Refining a nanobody against a STAS/SEC14 domain-containing protein

The starting design is a 117-residue nanobody that sits against the helices, strands and loops of its target, a STAS/SEC14 domain-containing protein. All structures and binding changes here come from computation, not laboratory measurement.

Target sequence: MIALIEGLPPGTLGFRAHGQVTAEDYENIVVPDVEAAFALNRKLRLLYVTADDFTGFDPGAMWDDAKLSLRHFSGWDRVALVTDVVWLRGTAMAFSFAIPAQFRLFHGADIEEATRWITAP

Starting nanobody: QVQLVESGGGLVQPGGSLRLSCAASRSISNVIFMGWYRQAPGKERESVASHLPFFPPFYADSVKGRFTISRDNAKNTVYLQMNSLKPEDTAVYYCTTAEQYEEELSWGQGTQVTVSS

Computed backbone of the complex, before any changes:
């Protein structure tokens, strides 16, 4: 389940993951919000947080990117992942190798620091 | 440990296209990270394309607009579509994945891509 994080400035999107995250969460919540935000902004920032009850992704729910087409690949300015989940942190470090300045990984205790970074000029 | 086997490399002229495939030894439905890295002779390995759930794919600046990462869960395969190839794209290309609940990446053996006249 995906919940929106409120109170973020225009051009910054926030998502909180609860329990098991599904393909439907991505298709019905994440993609529409991202596409709507890119209609108004050339660059976006993303804050992604795993809640304490996060358990992972539905095994059958891994997305087929050919169908989801993220047409704005160069439009991401900053991305923050806030999680204490060990396997996700390890995987996210591999993700950040190419673009460390665009992606930062935070512990749950550091969510205020993550929010300051993602919203900073 | 999932085994990954890359294919689809070869010799191609500048401006050409290739599609690299990365076949997994078991279902990739539990794969949360997929990536393509490359290593040219005398250079360090660099990320070319990466994908993590809920984030858009990241691409190296040198390949943006030309390369596309994708997956087909029914075929247990990760892809890299490479268009408008340039001599500077010459390298060994490696597929990598991570399954959820696993801390370590799995790596393929690599496939050679050569862009030359």
């Amino acid at each position: 389940m995906i919940a929106l994080i409120e109170g973020l400035p225009p051009g910054t999107l926030g998502f909180r993951a609860h329990g098991q995250v599904t393909a439907e969460d991505y298709e019905n919540i994440v993609v529409p919000d991202v596409e709507a935000a890119f209609a108004l902004n050339r660059k976006l920032r993303l804050l992604y947080v795993t809640a304490d009850d996060f358990t992972g992704f539905d095994p059958g729910a891994m997305w087929d990117d050919a169908k989801l087409s993220l047409r704005h690949f160069s439009g991401w300015d900053r991305v923050a992942l806030v999680t204490d989940v060990v396997w996700l942190r390890g995987t996210a470090m591999a993700f950040s190798f190419a673009i460390p300045a665009q992606f930062r990984l935070f512990h749950g205790a550091d969510i205020e620091e993550a929010t300051r970074w993602i919203t900073a000029p | 440990q999932v085994q990954l086997v890359e294919s689809g490399g070869g010799l191609v002229q500048p401006g050409g296209s290739l599609r690299l495939s990365c076949a997994a030894s078991r279902s990739i439905s539990n794969v949360i990270f997929m990536g393509w890295y490359r290593q040219a002779p005398g250079k360090e390995r660099e990320s070319v394309a990466s994908h993590l759930p809920f984030f858009p794919p990241f691409y190296a600046d040198s390949v943006k607009g030309r390369f596309t990462i994708s997956r087909d869960n029914a075929k247990n395969t990760v892809y890299l579509q490479m268009n408008s190839l340039k001599p500077e794209d010459t390298a060994v290309y490696y597929c990598t994945t991570a399954e959820q609940y696993e801390e370590e990446l799995s790596w393929g053996q690599g496939t050679q891509v050569t862009v030359s006249s």

Numbering runs sequentially along each chain, not by an antibody scheme. The binder's CDR2 loop lays Phe54, Phe55 and Phe58 against a largely hydrophobic surface that includes target Tyr48, Val79 and Phe95, while CDR1 and CDR3 meet around target Trp87 and Thr91. Every mutation is in the binder, and each design is built from and compared with the incumbent, the best design so far.

The first design makes Ile32→Val in CDR1, where isoleucine touches target Phe57, Met62, Trp87 and Thr91. This is expected to leave the complex about as stable, so the incumbent stays. Valine keeps target Phe57 and Trp87, suggesting that the other contacts add little here.

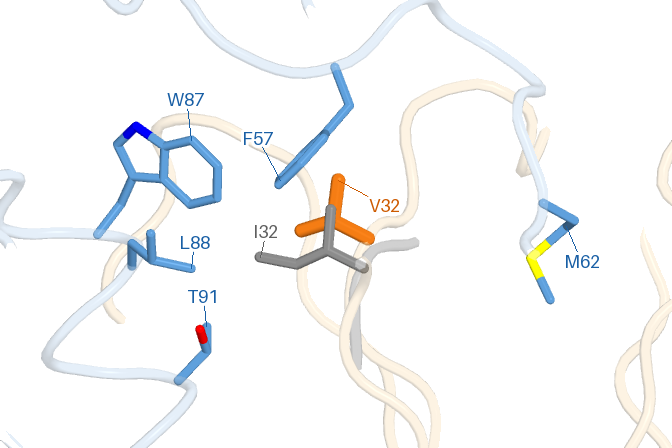
Ile32→Val near target Phe57, Met62, Trp87 and Thr91, with the old side chain gray, the new one orange and target residues blue. Only one of the repeated predictions is pictured each time, with dashes for its possible hydrogen bonds; the discussion ignores those that don't recur across predictions.

Next come Phe33→Leu, Phe54→Gly and Tyr101→Phe together. Binder Phe33 rests on target Thr91 and Phe95, and Phe54 nestles among target residues including Tyr26, Tyr48 and Trp63. Binder Tyr101 touches target Trp87 and hydrogen-bonds to the target's Thr55 backbone. The predicted consequence for complex formation is a large loss. No reliable pose emerges. Removing the well-surrounded ring at position 54 is a plausible cause, but the mutations cannot be separated.

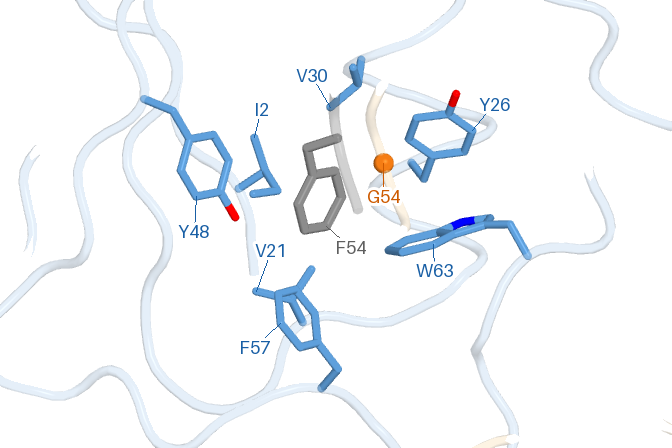
Phe54→Gly, overlaid on the incumbent's pose, among target Tyr26, Tyr48, Phe57 and Trp63.

Leu52→Ile, Phe55→Met and Pro56→Gln all alter CDR2. The leucine contacts target Ala92 and Phe95, the phenylalanine reaches target strand residues such as Tyr48, Val79 and Phe103, and the proline meets target Trp76. The modelled interaction suffers badly, and the binder's placement becomes uncertain. Reshaping several hydrophobic contacts at once may spoil the loop's fit.

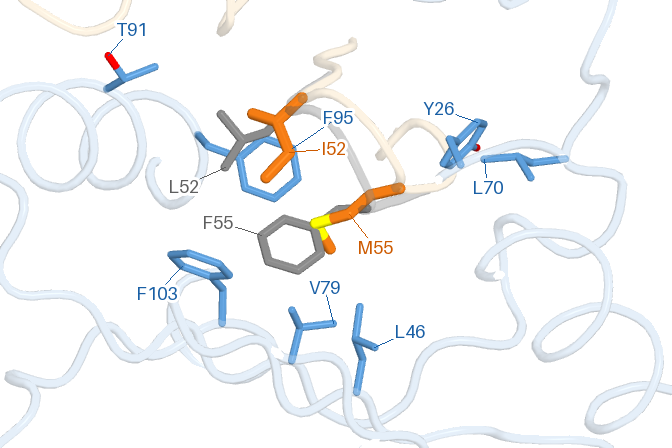
Phe55→Met and Leu52→Ile, overlaid on the incumbent's pose, near target Leu46, Val79, Phe95 and Phe103.

Tyr101→Gly removes the CDR3 side chain that lies against target Trp87 and bonds to the target's Thr55 backbone. Predicted binding moves in neither direction, and the mutation is not kept. Glycine only grazes target Trp87, so the tyrosine's contacts appear dispensable in this setting.

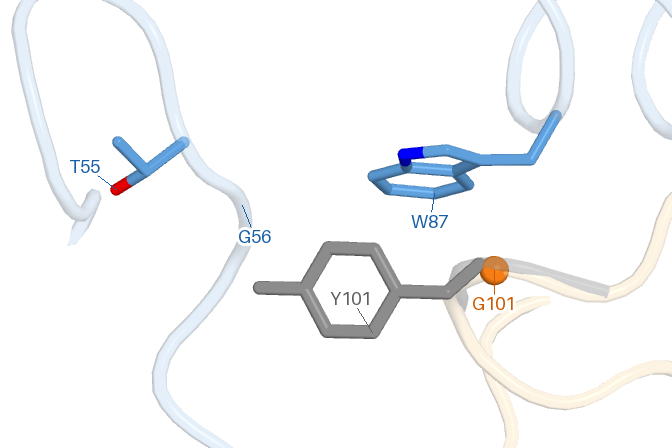
Tyr101→Gly beside target Thr55, Gly56 and Trp87.

Ser29→Gln lengthens a CDR1 residue that just brushes target Pro59, Gly60 and Met62. Introduce it and you get no real shift in computed binding, so serine stays. Glutamine settles against target Pro59, a contact probably too peripheral to matter.

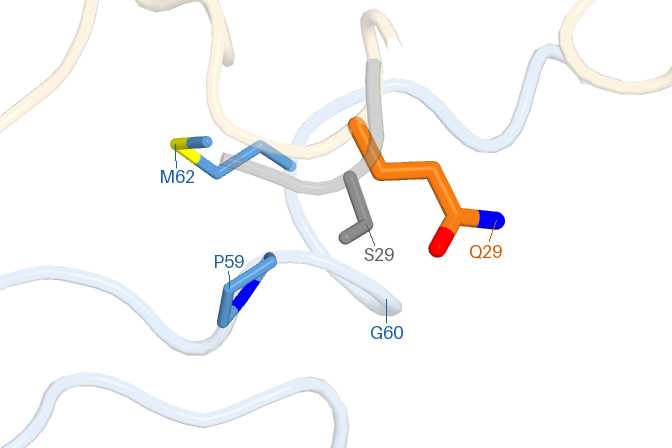
Ser29→Gln beside target Pro59, Gly60 and Met62.

Pro56→Ile replaces the proline lying on target Trp76. It leaves predicted binding roughly as it is and is not adopted. Isoleucine adds contacts with target Leu46 and Val79, but binder Phe55 loses target Val79, Leu81 and Phe103. The neighbours seem to compete for space, so gain and loss may cancel.

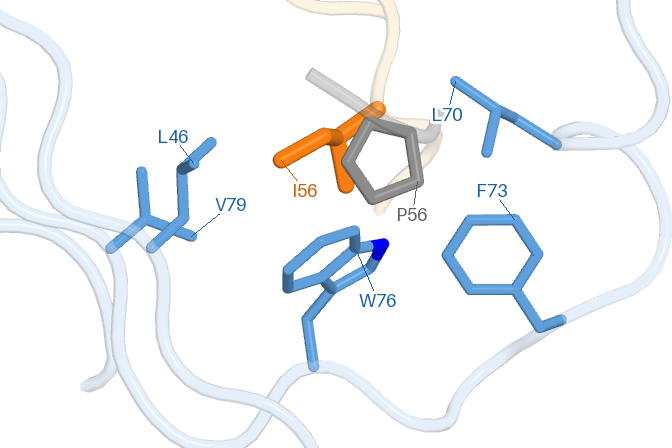
Pro56→Ile near target Leu46, Trp76 and Val79.

Pro56→Arg changes the same contact with target Trp76. It is expected to weaken the complex greatly, and no dependable structure results. Since isoleucine is tolerated, the trouble is probably a long, charged side chain in hydrophobic surroundings rather than the loss of proline.

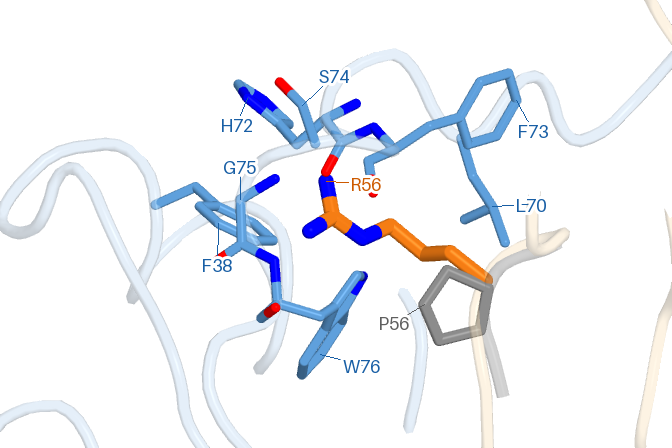
Pro56→Arg, overlaid on the incumbent's pose, near target Leu70, Phe73 and Trp76.

Met34→Ile alters a CDR1 residue with no consistent target contact. It makes little difference to modelled complex formation, and the incumbent stands. Isoleucine does not engage the target either. Nearby changes may offset each other: binder Phe54 gains target Ala61, while binder Ile32 loses target Phe57.

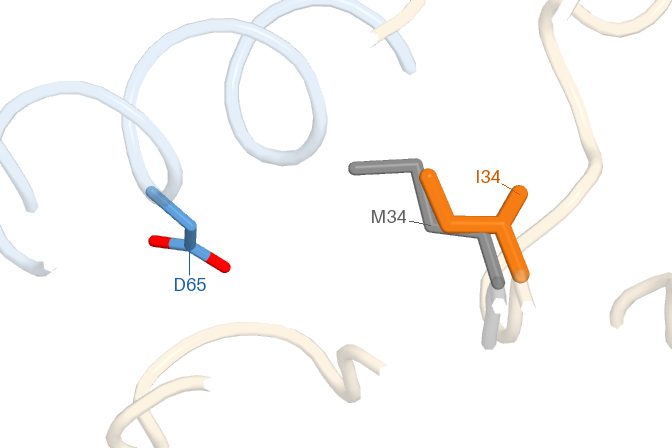
Met34→Ile with target Asp65.

Gln100→Leu changes a CDR3 residue that touches target Phe57 and Trp87 and hydrogen-bonds to the backbone of the former. The predicted interaction suffers severely, leaving no trustworthy pose. Leucine's side chain cannot make that hydrogen bond, which may help anchor the starting arrangement.

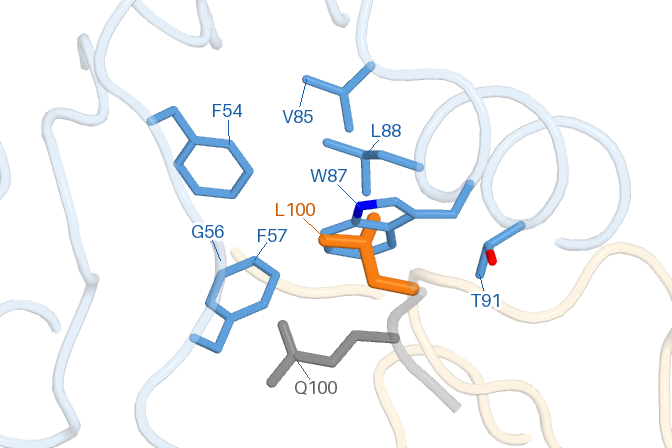
Gln100→Leu, overlaid on the incumbent's pose, near target Gly56, Phe57 and Trp87.

The next design combines Phe55→Leu, Phe58→Leu and Glu104→Pro. Binder Phe55 covers the target's strands, Phe58 meets target Val79, Phe95, Ile99 and Gln102, and binder Glu104 has no lasting contact. Predicted binding moves upward, and this design becomes the incumbent with all three mutations.

The pose shifts. Binder Leu55 now touches target Trp76 and Ile99, Leu58 touches target Ile99 and Pro100, and binder Pro104 still makes no steady contact. Binder Phe54 takes over the patch around target Tyr48, Val79, Leu81 and Phe103, and the binder's framework Tyr37 reaches target Phe95. Smaller hydrophobic side chains may let CDR2 reseat itself, although no single mutation can be credited.

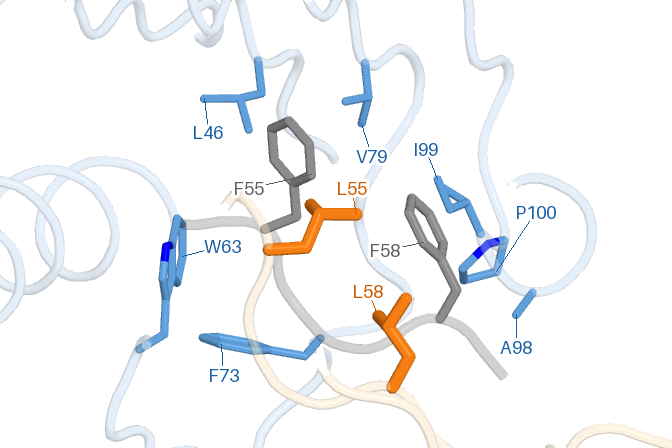
Phe55→Leu and Phe58→Leu near target Leu46, Val79, Ile99 and Pro100.

Leu52→Phe, Phe54→Arg and Pro104→Leu follow. The leucine touches target Ile99, the phenylalanine occupies the strand patch, and the proline lies off the interface. Together they bring a steep decline in computed binding, with no well-defined pose. Burying arginine's charge in that nonpolar patch is the likeliest problem, though the other mutations may contribute.

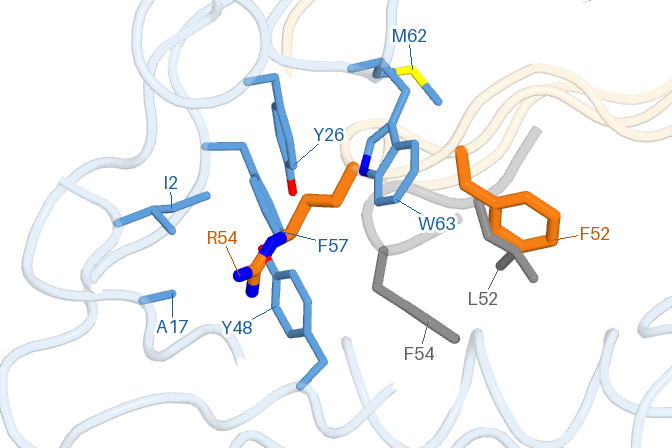
Phe54→Arg and Leu52→Phe, overlaid on the incumbent's pose, near target Tyr26, Tyr48, Phe57 and Trp63.

Phe33→His, Leu52→Gln and Pro56→Ile replace residues that touch, respectively, target Thr91 and Phe95, target Ile99, and target Trp63 and Trp76. The combination sharply weakens predicted binding, and the new contacts cannot be read reliably. Isoleucine at position 56 is tolerated in the earlier pose, which tentatively points to the added polarity at positions 33 and 52.

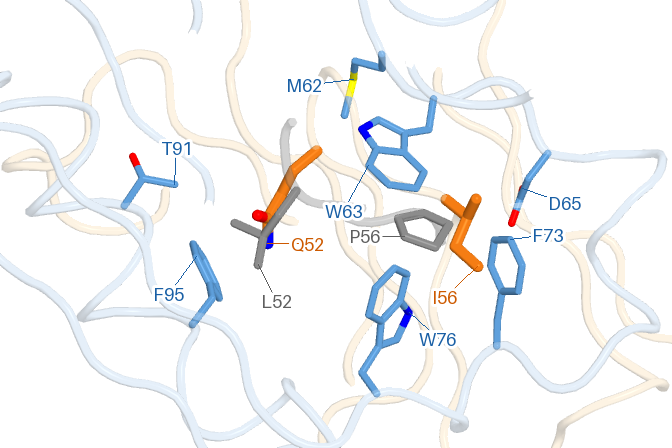
Pro56→Ile and Leu52→Gln, overlaid on the incumbent's pose, near target Trp63, Trp76 and Phe95.

Pro53→Ala changes a CDR2 residue that leans on target Phe57 and hydrogen-bonds through its backbone to target Tyr26 and Trp63. It is expected to strengthen the complex and is carried forward. Alanine touches target Met62 and forms a backbone-to-backbone hydrogen bond with target Trp63. The pose moves again, bringing binder Phe54 onto target Phe57 and Leu88, and binder Leu55 onto target Tyr48. Releasing proline's backbone constraint may let the loop fit more closely.

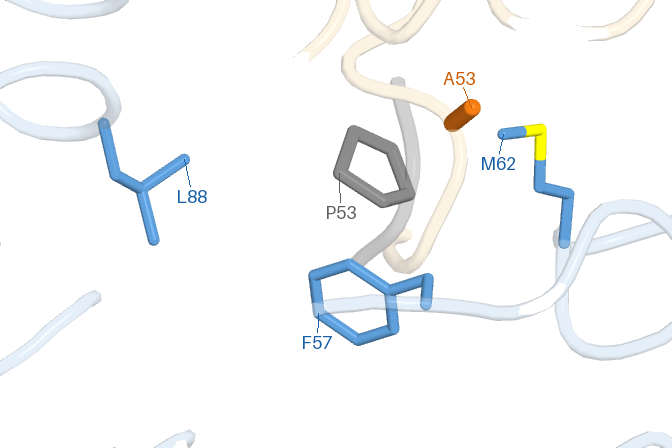
Pro53→Ala near target Phe57, Met62 and Leu88.

Leu55→Thr alters the residue now resting on target Tyr48, Val79 and Phe103. The modelled interaction suffers heavily, and no convincing pose remains. Threonine is shorter, polar and branched near the backbone, so it probably cannot cover this hydrophobic surface as leucine or phenylalanine can.

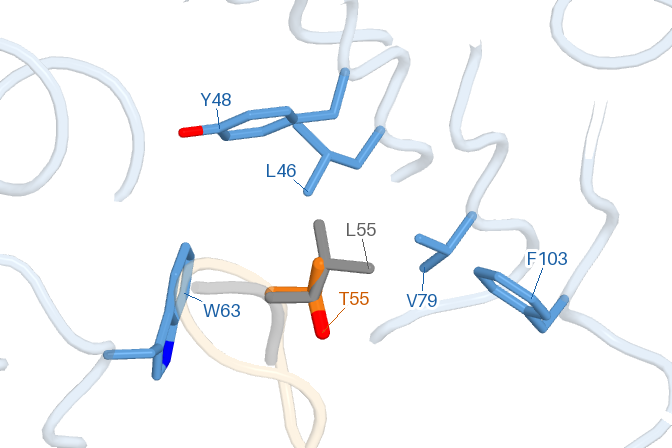
Leu55→Thr, overlaid on the incumbent's pose, near target Tyr48, Val79 and Phe103.

Tyr101→Gly is now made in the current incumbent, where tyrosine still contacts target Trp87 and the target's Thr55 backbone. The direction of predicted binding is upward, giving a new incumbent. Glycine again only skims target Trp87, but binder Ile32 regains target Thr91, and binder Tyr37 and Arg45 meet target Phe97. Binder Gln100 gives up its hydrogen bond to target Phe57, which seems no longer necessary. Removing the ring may let the reseated binder lean toward its framework contacts, which could explain why the same mutation is neutral in the starting design.

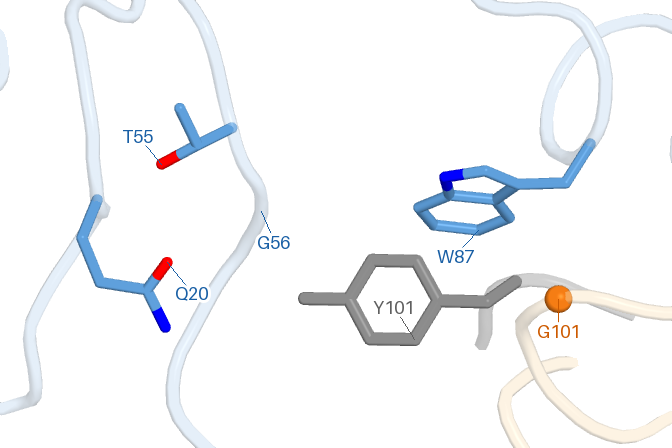
Tyr101→Gly near target Gln20, Thr55, Gly56 and Trp87.

Glu103→Val replaces a CDR3 residue that now has no stable target contact. The result is a decline in predicted binding, so glutamate stays. Valine touches target Gly90, and among other changes binder Ile32 loses target Thr91 and binder Tyr37 loses target Phe97. The new contact may tip the binder away from a better arrangement.

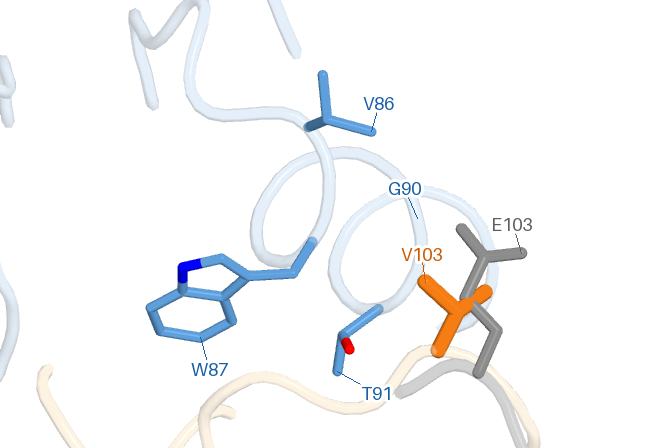
Glu103→Val near target Val86, Trp87, Gly90 and Thr91.

The best design overall carries Pro53→Ala, Phe55→Leu, Phe58→Leu, Tyr101→Gly and Glu104→Pro. Its interface is modelled with confidence, and its predicted binding is far better than the starting design's.

Final nanobody: QVQLVESGGGLVQPGGSLRLSCAASRSISNVIFMGWYRQAPGKERESVASHLAFLPPLYADSVKGRFTISRDNAKNTVYLQMNSLKPEDTAVYYCTTAEQGEEPLSWGQGTQVTVSS

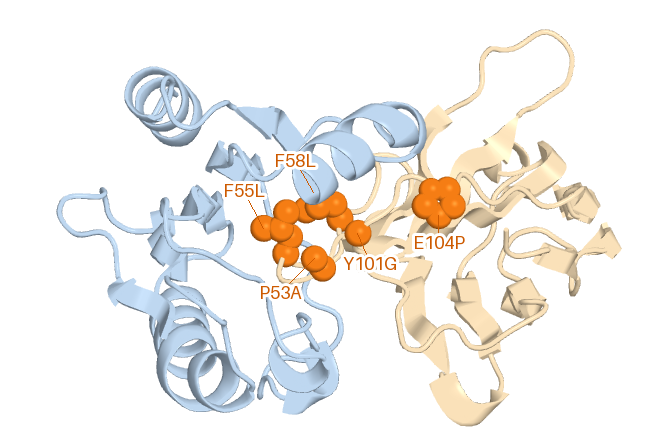
The whole final complex, with the target pale blue, the binder pale orange and side chains that differ from the start as orange spheres.

For this target, the predictions favor a hydrophobic CDR2 seated on target Tyr48, Val79, Leu81 and Phe103. In the binder, that means an aromatic ring at position 54, leucines at 55 and 58 (adopted together with proline at 104), a nonpolar residue at 56, and alanine at 53, whose backbone pairs with target Trp63. Around this core, binder Ile32 and Phe33 cover the target helix bearing Thr91, and binder Tyr37 and Arg45 meet target Phe97. The predictions also favor keeping binder Gln100 and Glu103, with glycine at 101 helping once CDR2 has reseated. They argue against arginine at 56, threonine at 55, leucine at 100 and valine at 103. Less certainly, because the evidence comes from combined mutations, they discourage glycine or arginine at 54 and polar residues at 33 and 52.